The starting design was a 63-residue minibinder whose three helices lay against a largely helical surface of its target, a DUF6794 domain-containing protein from a Saprospiraceae bacterium.

Target sequence: MVRSTKYIILALIVSCCSYLNGQNLVSTQAEYDSLYAINIKLTKINDVYIPKDLEDAHRRILKLTPASSIKKFKMGEELSVCEKLHFGIGRWMIYNWNFYDGSRLSHFLKQKGLLHPDDMAQFILRTLHKHLNKKEIDEKEIVEYLADKRKKAMEKKRNR

Starting binder sequence: MTEKEKEFEKLKKEMKAAMEEYEDAAPEGYTEEDMEFTIELILTNSPKETFSILMKALDGELQ

The predicted pose of the binder on its target:
Amino acid sequence: MVRSTKYIILALIVSCCSYLNGQNLVSTQAEYDSLYAINIKLTKINDVYIPKDLEDAHRRILKLTPASSIKKFKMGEELSVCEKLHFGIGRWMIYNWNFYDGSRLSHFLKQKGLLHPDDMAQFILRTLHKHLNKKEIDEKEIVEYLADKRKKAMEKKRNR
Amino acid sequence: MTEKEKEFEKLKKEMKAAMEEYEDAAPEGYTEEDMEFTIELILTNSPKETFSILMKALDGELQ
């Protein structure tokens, strides 16, 4: 579920038509679906180029990131550096590549089984790290790792 | 609150929620100030500033 689009739509509905409680949810979902269908076709969103697939995402990261920073990333332990970069370039990707509201890149990643924006960002970083280190990339293994980690995190919250 | 302030607070909530799911991933010594700096870069960032976000995250690891 894309939280930013829902909040914006919900806020507008509440401020303009506070008396239509039952229609708010339906209107929000229909508006989200319409925006998503548009967003997944766009090459740019908010003046930011949106990569079309995984290889294109890797090219953009490499183009925009100094070689010395890429070298530091490449030399670090895969899981550690990818997770530590999550709150930097990872969240940058989620926001600027429109993973919550939908984009051609998030749509592509959904087809691989990645349903949560944070997992999409981690998948991109993990695959980039393997690529830079000339390792084979087992995409299913990465998707399953991220899904399992999310399941465990959800279980931990429930048992609190 | 202004629209920018609402977006800042929304992104801050999202990052805090993500940090609960990735407790072991936050860079050592990552403060509230580091988070707010990152949010400002994200909200005002052009693609050319991506390396600043990456460098900020990595500096604590590579001595």
């Amino acid at each position: 579920m894309v939280r930013s689009t829902k909040y914006i739509i919900l806020a507008l509905i509440v401020s303009c038509c506070s008396y239509l409680n039952g229609q708010n949810l339906v209107s929000t979902q229909a508006e989200y679906d319409s925006l998503y269908a548009i967003n997944i076709k766009l090459t740019k969103i908010n003046d930011v180029y949106i990569p079309k697939d995984l290889e294109d995402a890797h090219r953009r990261i490499l183009k925009l990131t100094p070689a010395s920073s890429i070298k530091k990333f490449k030399m670090g332990e895969e899981l550690s550096v990818c997770e530590k970069l999550h709150f930097g370039i990872g969240r940058w990707m989620i926001y600027n590549w429109n993973f919550y509201d939908g984009s051609r890149l998030s749509h592509f990643l959904k087809q691989k089984g990645l349903l949560h924006p944070d997992d999409m960002a981690q998948f991109i970083l993990r695959t980039l790290h393997k690529h830079l280190n000339k390792k084979e990339i087992d995409e299913k293994e990465i998707v399953e790792y991220l899904a399992d980690k999310r399941k465990k995190a959800m279980e931990k919250k429930r048992n609190r | 609150m202004t629209e920018k302030e609402k977006e800042f607070e929304k992104l801050k909530k999202e990052m805090k929620a993500a940090m609960e799911e990735y407790e072991d991933a936050a860079p050592e010594g990552y403060t509230e100030e580091d988070m707010e700096f990152t949010i400002e870069l994200i909200l005002t960032n052009s693609p050319k500033e991506t390396f600043s976000i990456l460098m900020k995250a990595l500096d604590g690891e590579l001595q």

Helix 1 and the following loop covered target Phe87 and presented glutamates to a series of basic residues. Helix 2 rested against target Trp92 and Tyr95, while helix 3 ran past target Leu64, Thr65 and Leu85. All structures and outcomes described here were predicted by models, and none was tested in the laboratory. Each set of binder mutations was compared with the baseline, the best design up to that point.

## Design 1

K10Y, E20Q and E61R together reduced predicted binding. Binder Glu20 and Glu61 had formed salt bridges with target Lys157 and Lys84, respectively, whereas Lys10 had no steady partner. Neither replacement could preserve those charge pairs, a possible cause, although the variant could not be placed reliably on the target.

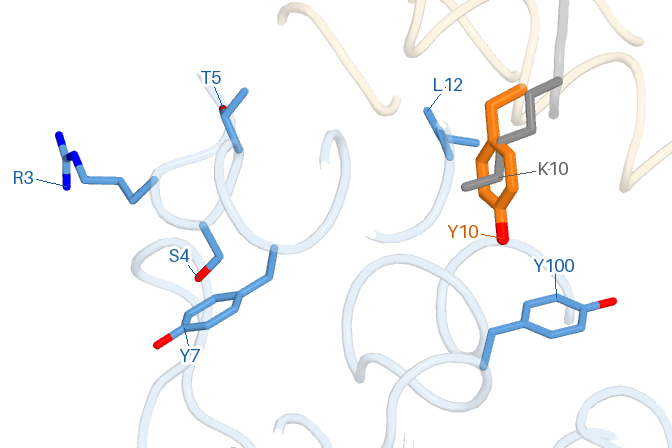
K10Y is shown near target Tyr7 and Tyr100, with the old side chain gray, the new one orange and target residues blue. Throughout, dashed lines are the polar contacts of just the one model drawn; the text goes by what most predictions agree on, which may be fewer bonds.

## Design 2

L11A, K48T and E61W were predicted to be tolerated, leaving the baseline in place. Binder positions 11 and 48 had offered little contact to lose. Trp61 still lay against target Lys84 without the salt bridge, suggesting that this charge pair was dispensable.

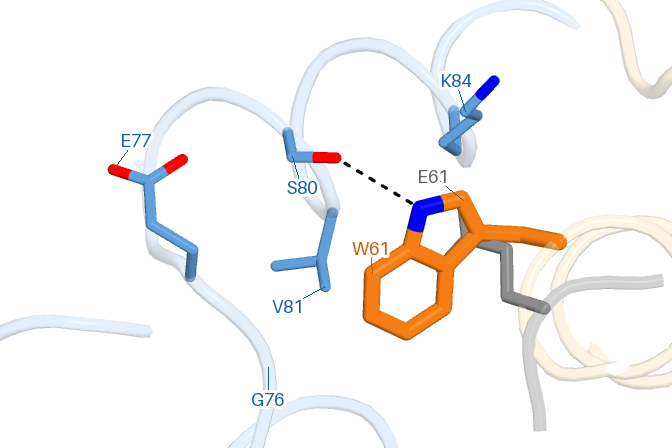
E61W is shown with target Ser80, Val81 and Lys84.

## Design 3

The design carrying K10L, A18V and F51Y was inferior by the score. Binder Ala18 had sat against target Phe87, and binder Phe51 against target Thr65 and Pro66. Both side chains grew, but without a dependable model of the complex, no single mutation could be blamed.

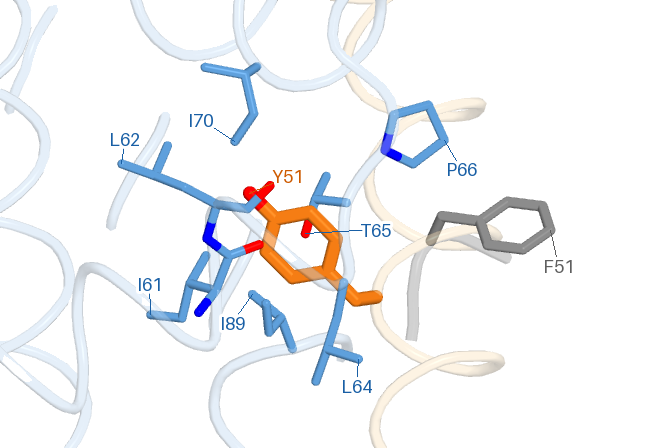
F51Y is overlaid on the baseline pose beside target Leu64, Thr65 and Pro66.

## Design 4

With A25D, I42M and N45G, predicted binding was essentially unchanged, and the mutations were not kept. Binder Met42 reproduced isoleucine's packing against target Arg91, Trp92 and Tyr95, while Gly45 gave up only marginal contacts. Binder position 25 lost its contact with target Glu83, and salt bridges lapsed elsewhere, but binder Tyr30 engaged target Phe87, perhaps in compensation.

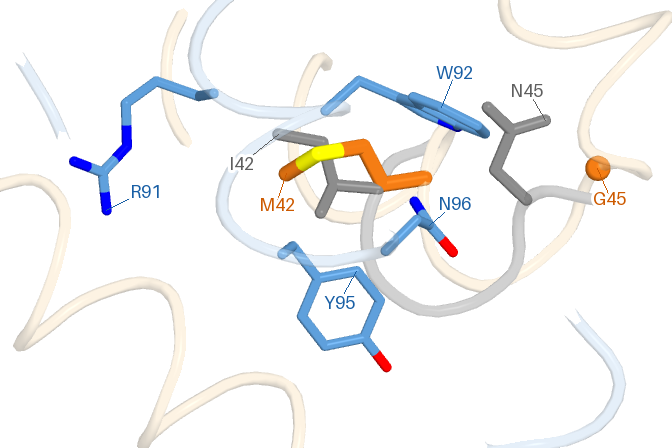
I42M and N45G are shown with target Arg91, Trp92, Tyr95 and Asn96.

## Design 5

E23V and A57Y were predicted to be damaging. Valine removed the loop charge that had paired with target Lys156 and Arg160, and tyrosine added bulk where alanine had only grazed target Lys84 and Leu85. Either could have accounted for the binder's uncertain placement.

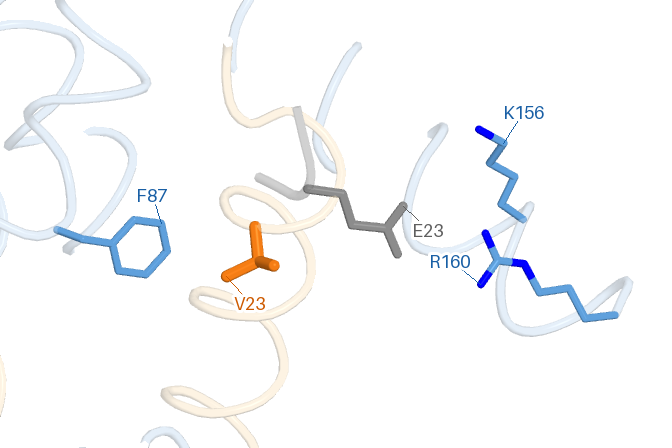
E23V is shown with target Phe87, Lys156 and Arg160.

## Design 6

Combining E14V, E21G and E23Q reduced predicted binding. The three binder glutamates had paired with target Arg91, Arg150 and the Lys156/Arg160 patch, respectively. No reliable binding mode emerged, possibly because these attractions disappeared together, or because flexible glycine weakened the end of helix 1.

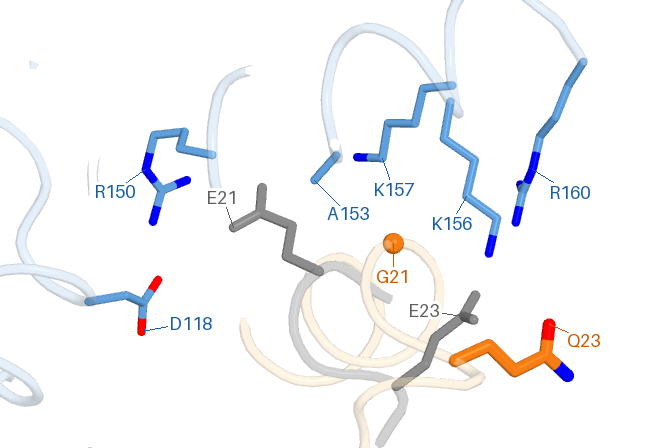
E21G and E23Q are overlaid on the baseline pose near target Asp118, Arg150, Lys156 and Arg160.

## Design 7

P27S, P47Y and L58V gave a design that was inferior by the score. Binder Pro27 had brushed target Lys84, while Pro47 and Leu58 in helix 3 had met target Leu64 and Leu85. Replacing prolines may have loosened the backbone, and valine has less reach than leucine, but the new contacts could not be established.

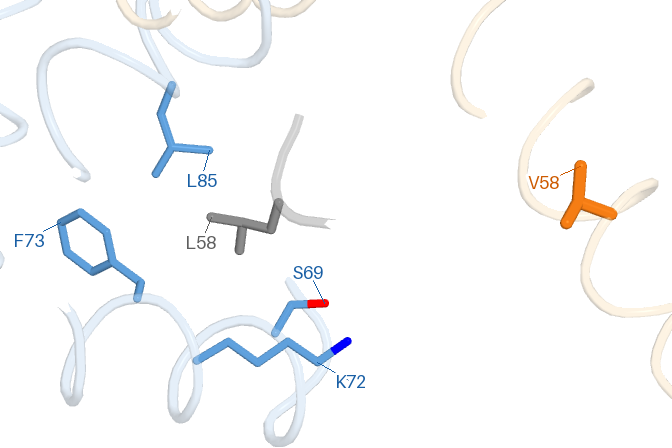
L58V is overlaid on the baseline pose near target Lys72, Phe73 and Leu85.

## Design 8

Predicted binding was reduced by L11M, A18Q and F51N. Binder Leu11 had no persistent contact, but glutamine enlarged a small residue facing target Phe87, and asparagine withdrew an aromatic ring from target Thr65 and Pro66. Crowding and lost hydrophobic packing were both plausible, though the complex was too uncertain to distinguish them.

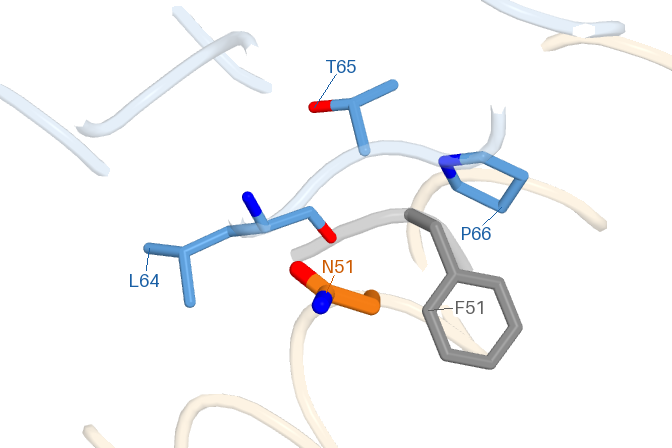
F51N is overlaid on the baseline pose beside target Leu64, Thr65 and Pro66.

## Design 9

E14K, E23K and L62I were predicted to be damaging. Lysines replaced the acidic partners of target Arg91, Lys156 and Arg160, while isoleucine reshaped the side chain beside target Lys72. Charge repulsion was a likely reason that the binder found no well-defined position.

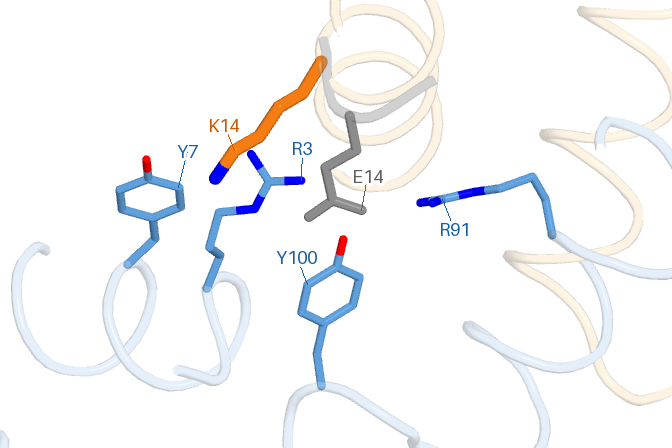
E14K is overlaid on the baseline pose near target Arg91 and Tyr100.

## Design 10

E14Q, E21Q and F51Y improved predicted binding, and this design became the baseline. Binder Gln14 exchanged the salt bridge to target Arg91 for a hydrogen bond and stayed against target Tyr100. Binder Gln21 packed against target Arg150, giving up that charge pair but also relieving a close approach to the like-charged target Asp118.

In helix 3, Tyr51 hydrogen-bonded to target Thr65 and settled among target Leu64, Ile89 and Trp92, a setting suited to a ring with a polar tip. However, F51Y had also appeared in the inferior design 3, so it did not guarantee a gain, and the credit belonged to the combination.

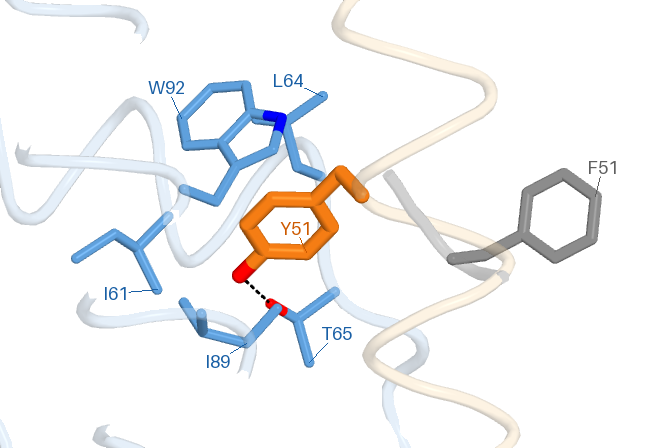
F51Y is shown among target Leu64, Thr65, Ile89 and Trp92, with the old binder overlaid on the new pose.

## Design 11

With A18L, E23D and K48E, the design was far inferior by the score, and its placement was unreliable. Leucine may have crowded target His86, Phe87 and Asp118, consistent with the earlier enlargements of binder Ala18, and the shorter aspartate may have failed to reach target Lys156. Any benefit from removing the repulsion between binder Lys48 and target Arg60 was evidently insufficient.

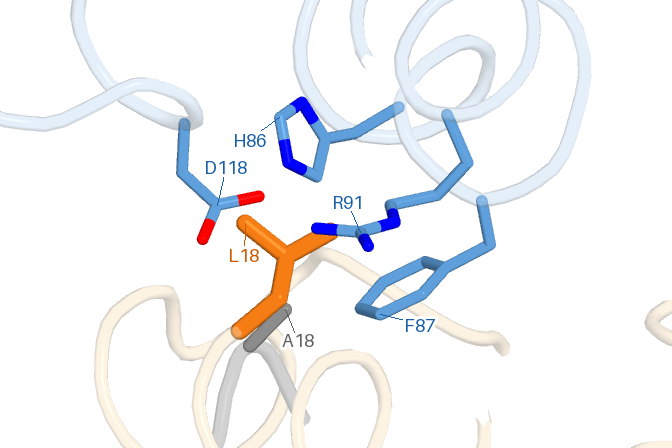
A18L is overlaid on the baseline pose beside target His86, Phe87 and Asp118.

## Design 12

Q14Y, P27F and E61Y greatly reduced predicted binding. Binder Gln14 had hydrogen-bonded to target Arg91, and binder Pro27 had rested on target Phe87. Position 61 had bonded to target Lys84 through the backbone, which a substitution need not disturb. The added rings may have been difficult to accommodate, but no trustworthy structure showed where.

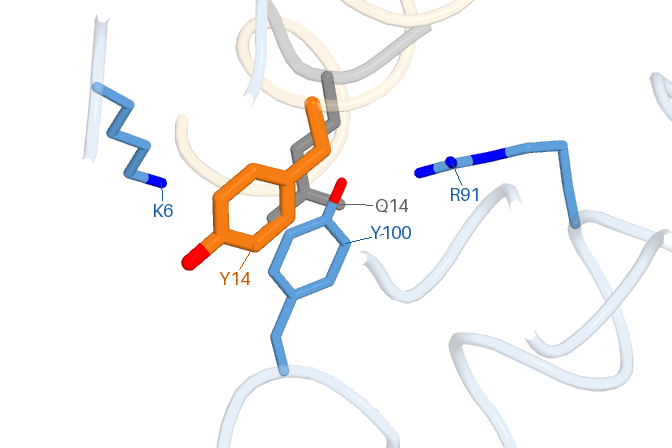
Q14Y is shown with target Lys6, Arg91 and Tyr100.

## Design 13

A26L and T50S were predicted to be strongly advantageous, and both entered the baseline. In the binder's loop, Leu26 packed against target Phe87, which alanine had scarcely reached. In helix 3, Ser50 formed a hydrogen bond to target Trp92 in place of threonine's packing, and binder Ile42 regained contact with target Arg91. Better burial of the phenyl ring and the new polar bond could each have contributed, since neither was tested alone.

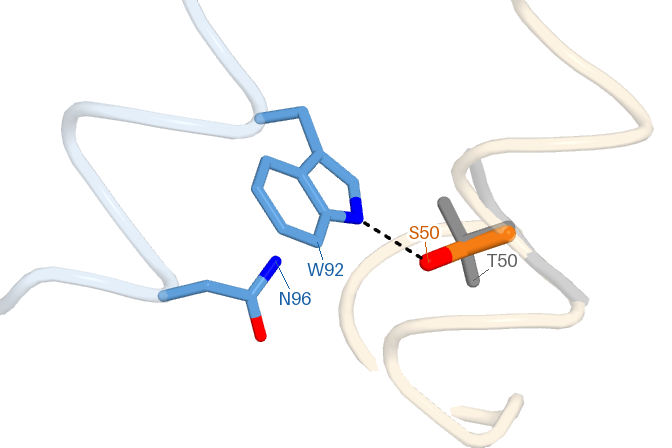
T50S is shown with target Trp92 and Asn96.

## Design 14

After L43K, L58T and L62F, predicted binding was sharply reduced. Binder Lys43 still lay against target Tyr95. The smaller, polar Thr58 retained contact with target Leu85 but not Gly88, and binder Phe62 kept none of leucine's contacts with target Lys72, Val81 and Leu85. This pointed to poorer packing at the binder's C-terminal end.

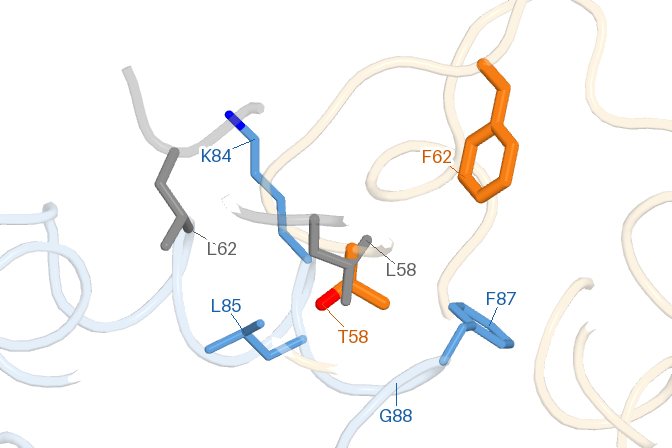
L62F and L58T are shown near target Lys84, Leu85 and Gly88, with the old binder overlaid on the new pose.

## Design 15

Q21E, A25Y and M55L produced a design that was superior by the score and became the baseline. The restored binder Glu21 paired again with target Arg150. Where alanine had met only target Glu83, the ring of binder Tyr25 also reached target His86, Phe87, Gln122 and Lys149. Binder Leu55 remained on target Thr65 and Ser69, trading Ile89 for Pro66.

Elsewhere, binder Lys10 and Asp24 gained salt bridges to target Asp101 and Lys149, although binder Gln14 lost its hydrogen bond. Broader loop packing and added charge pairing together offered a plausible explanation.

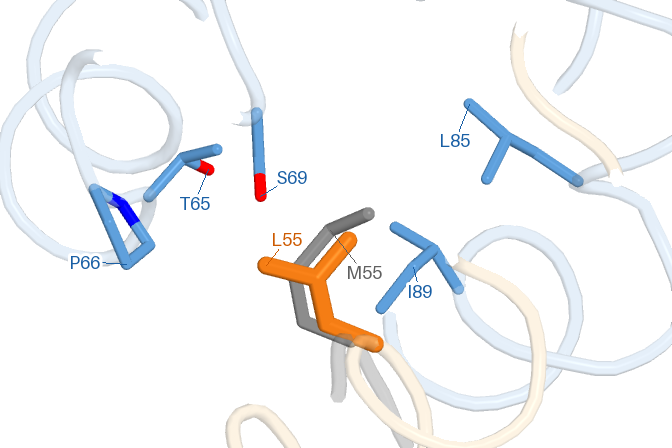
M55L is shown with target Thr65, Pro66, Ser69 and Ile89.

## Design 16

E3R, D24S and E61R left predicted binding about the same and were not carried forward. Binder position 3 made no lasting contact in either form, and Ser24 surrendered the salt bridge to target Lys149. Binder Arg61 preserved the backbone hydrogen bond to target Lys84, again suggesting that an acid was unnecessary there.

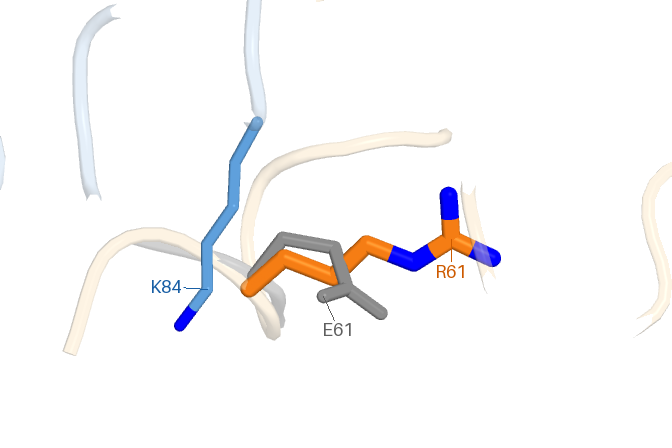
E61R is shown beside target Lys84.

## Design 17

I42M, Y51F and L54Y were predicted to be highly damaging. Binder Phe51 kept tyrosine's packing partners but lacked the hydroxyl that bonded to target Thr65. Binder Tyr54 put a larger side chain against target Gly88 and Trp92, and binder Met42, tolerated in design 4, now lost contact with that tryptophan. The missing hydrogen bond was a reasonable suspect, but so was disturbed packing around target Trp92.

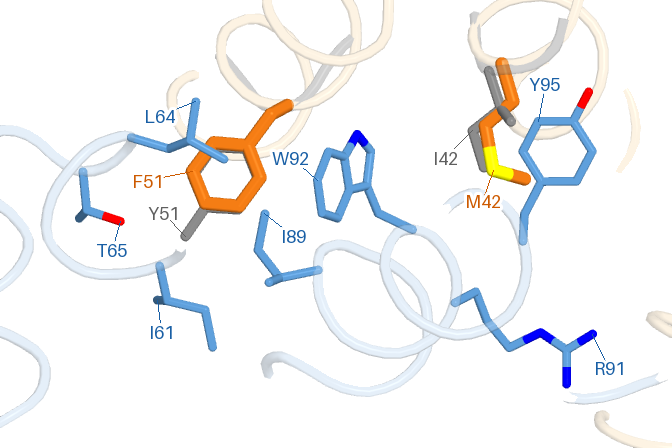
Y51F and I42M are shown with target Thr65, Ile89, Trp92 and Tyr95.

## Design 18

The design with M15K and E21N was far inferior by the score. Lysine introduced a positive charge where methionine had lain against target Phe87 and Arg91, and asparagine could not form the salt bridge to target Arg150. Because neutral glutamine had served at binder position 21, lost charge alone seemed an incomplete explanation, but the binder's placement was too uncertain to say more.

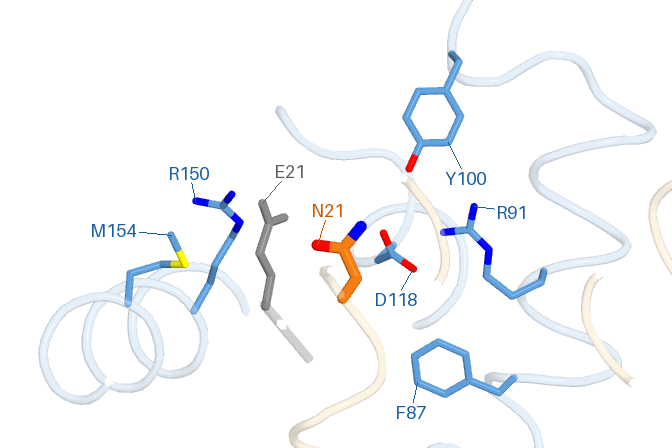
E21N is overlaid on the baseline pose near target Asp118, Arg150 and Met154.

## The resulting interface

Design 15 was the best overall, far superior to the start by the score and with a confidently predicted interface. It carried E14Q, A25Y, A26L, T50S, F51Y and M55L.

Final binder sequence: MTEKEKEFEKLKKQMKAAMEEYEDYLPEGYTEEDMEFTIELILTNSPKESYSILLKALDGELQ

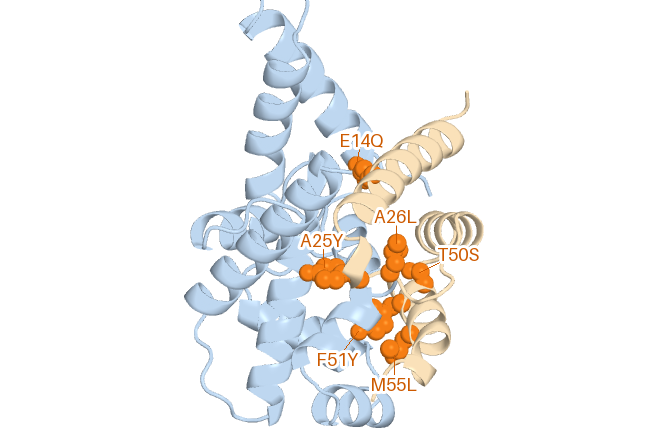
The final complex is shown with the target pale blue, the binder pale orange and side chains that differ from the start as orange spheres.

Because mutations were always made in groups, the preferences at individual positions remained inferences. The predictions favored enclosing target Phe87 with hydrophobic and aromatic binder residues: Met15, Met19, Tyr22, Tyr25, Leu26 and Tyr30, together with a small Ala18. Beside this cluster, they favored glutamates at binder positions 20, 21 and 23, facing target Lys157, Arg150 and Arg160, although glutamine was acceptable at positions 14 and 21.

Around target Trp92 and Tyr95, the preferred binder supplied nonpolar packing from Ile42, Leu43, Pro47 and Leu54. Its hydroxyl-bearing Ser50 and Tyr51 added hydrogen bonds to target Trp92 and Thr65, and its leucines at 55, 58 and 62 extended the interface across target Pro66, Leu85 and Lys72. Binder positions 3, 24 and 61 appeared more permissive.

The predictions argued against enlarging binder Ala18, replacing Glu23, placing lysines opposite the target's basic residues, removing the ring or hydroxyl of Tyr51, and exchanging the leucines at 54, 58 and 62 for shorter or bulkier side chains.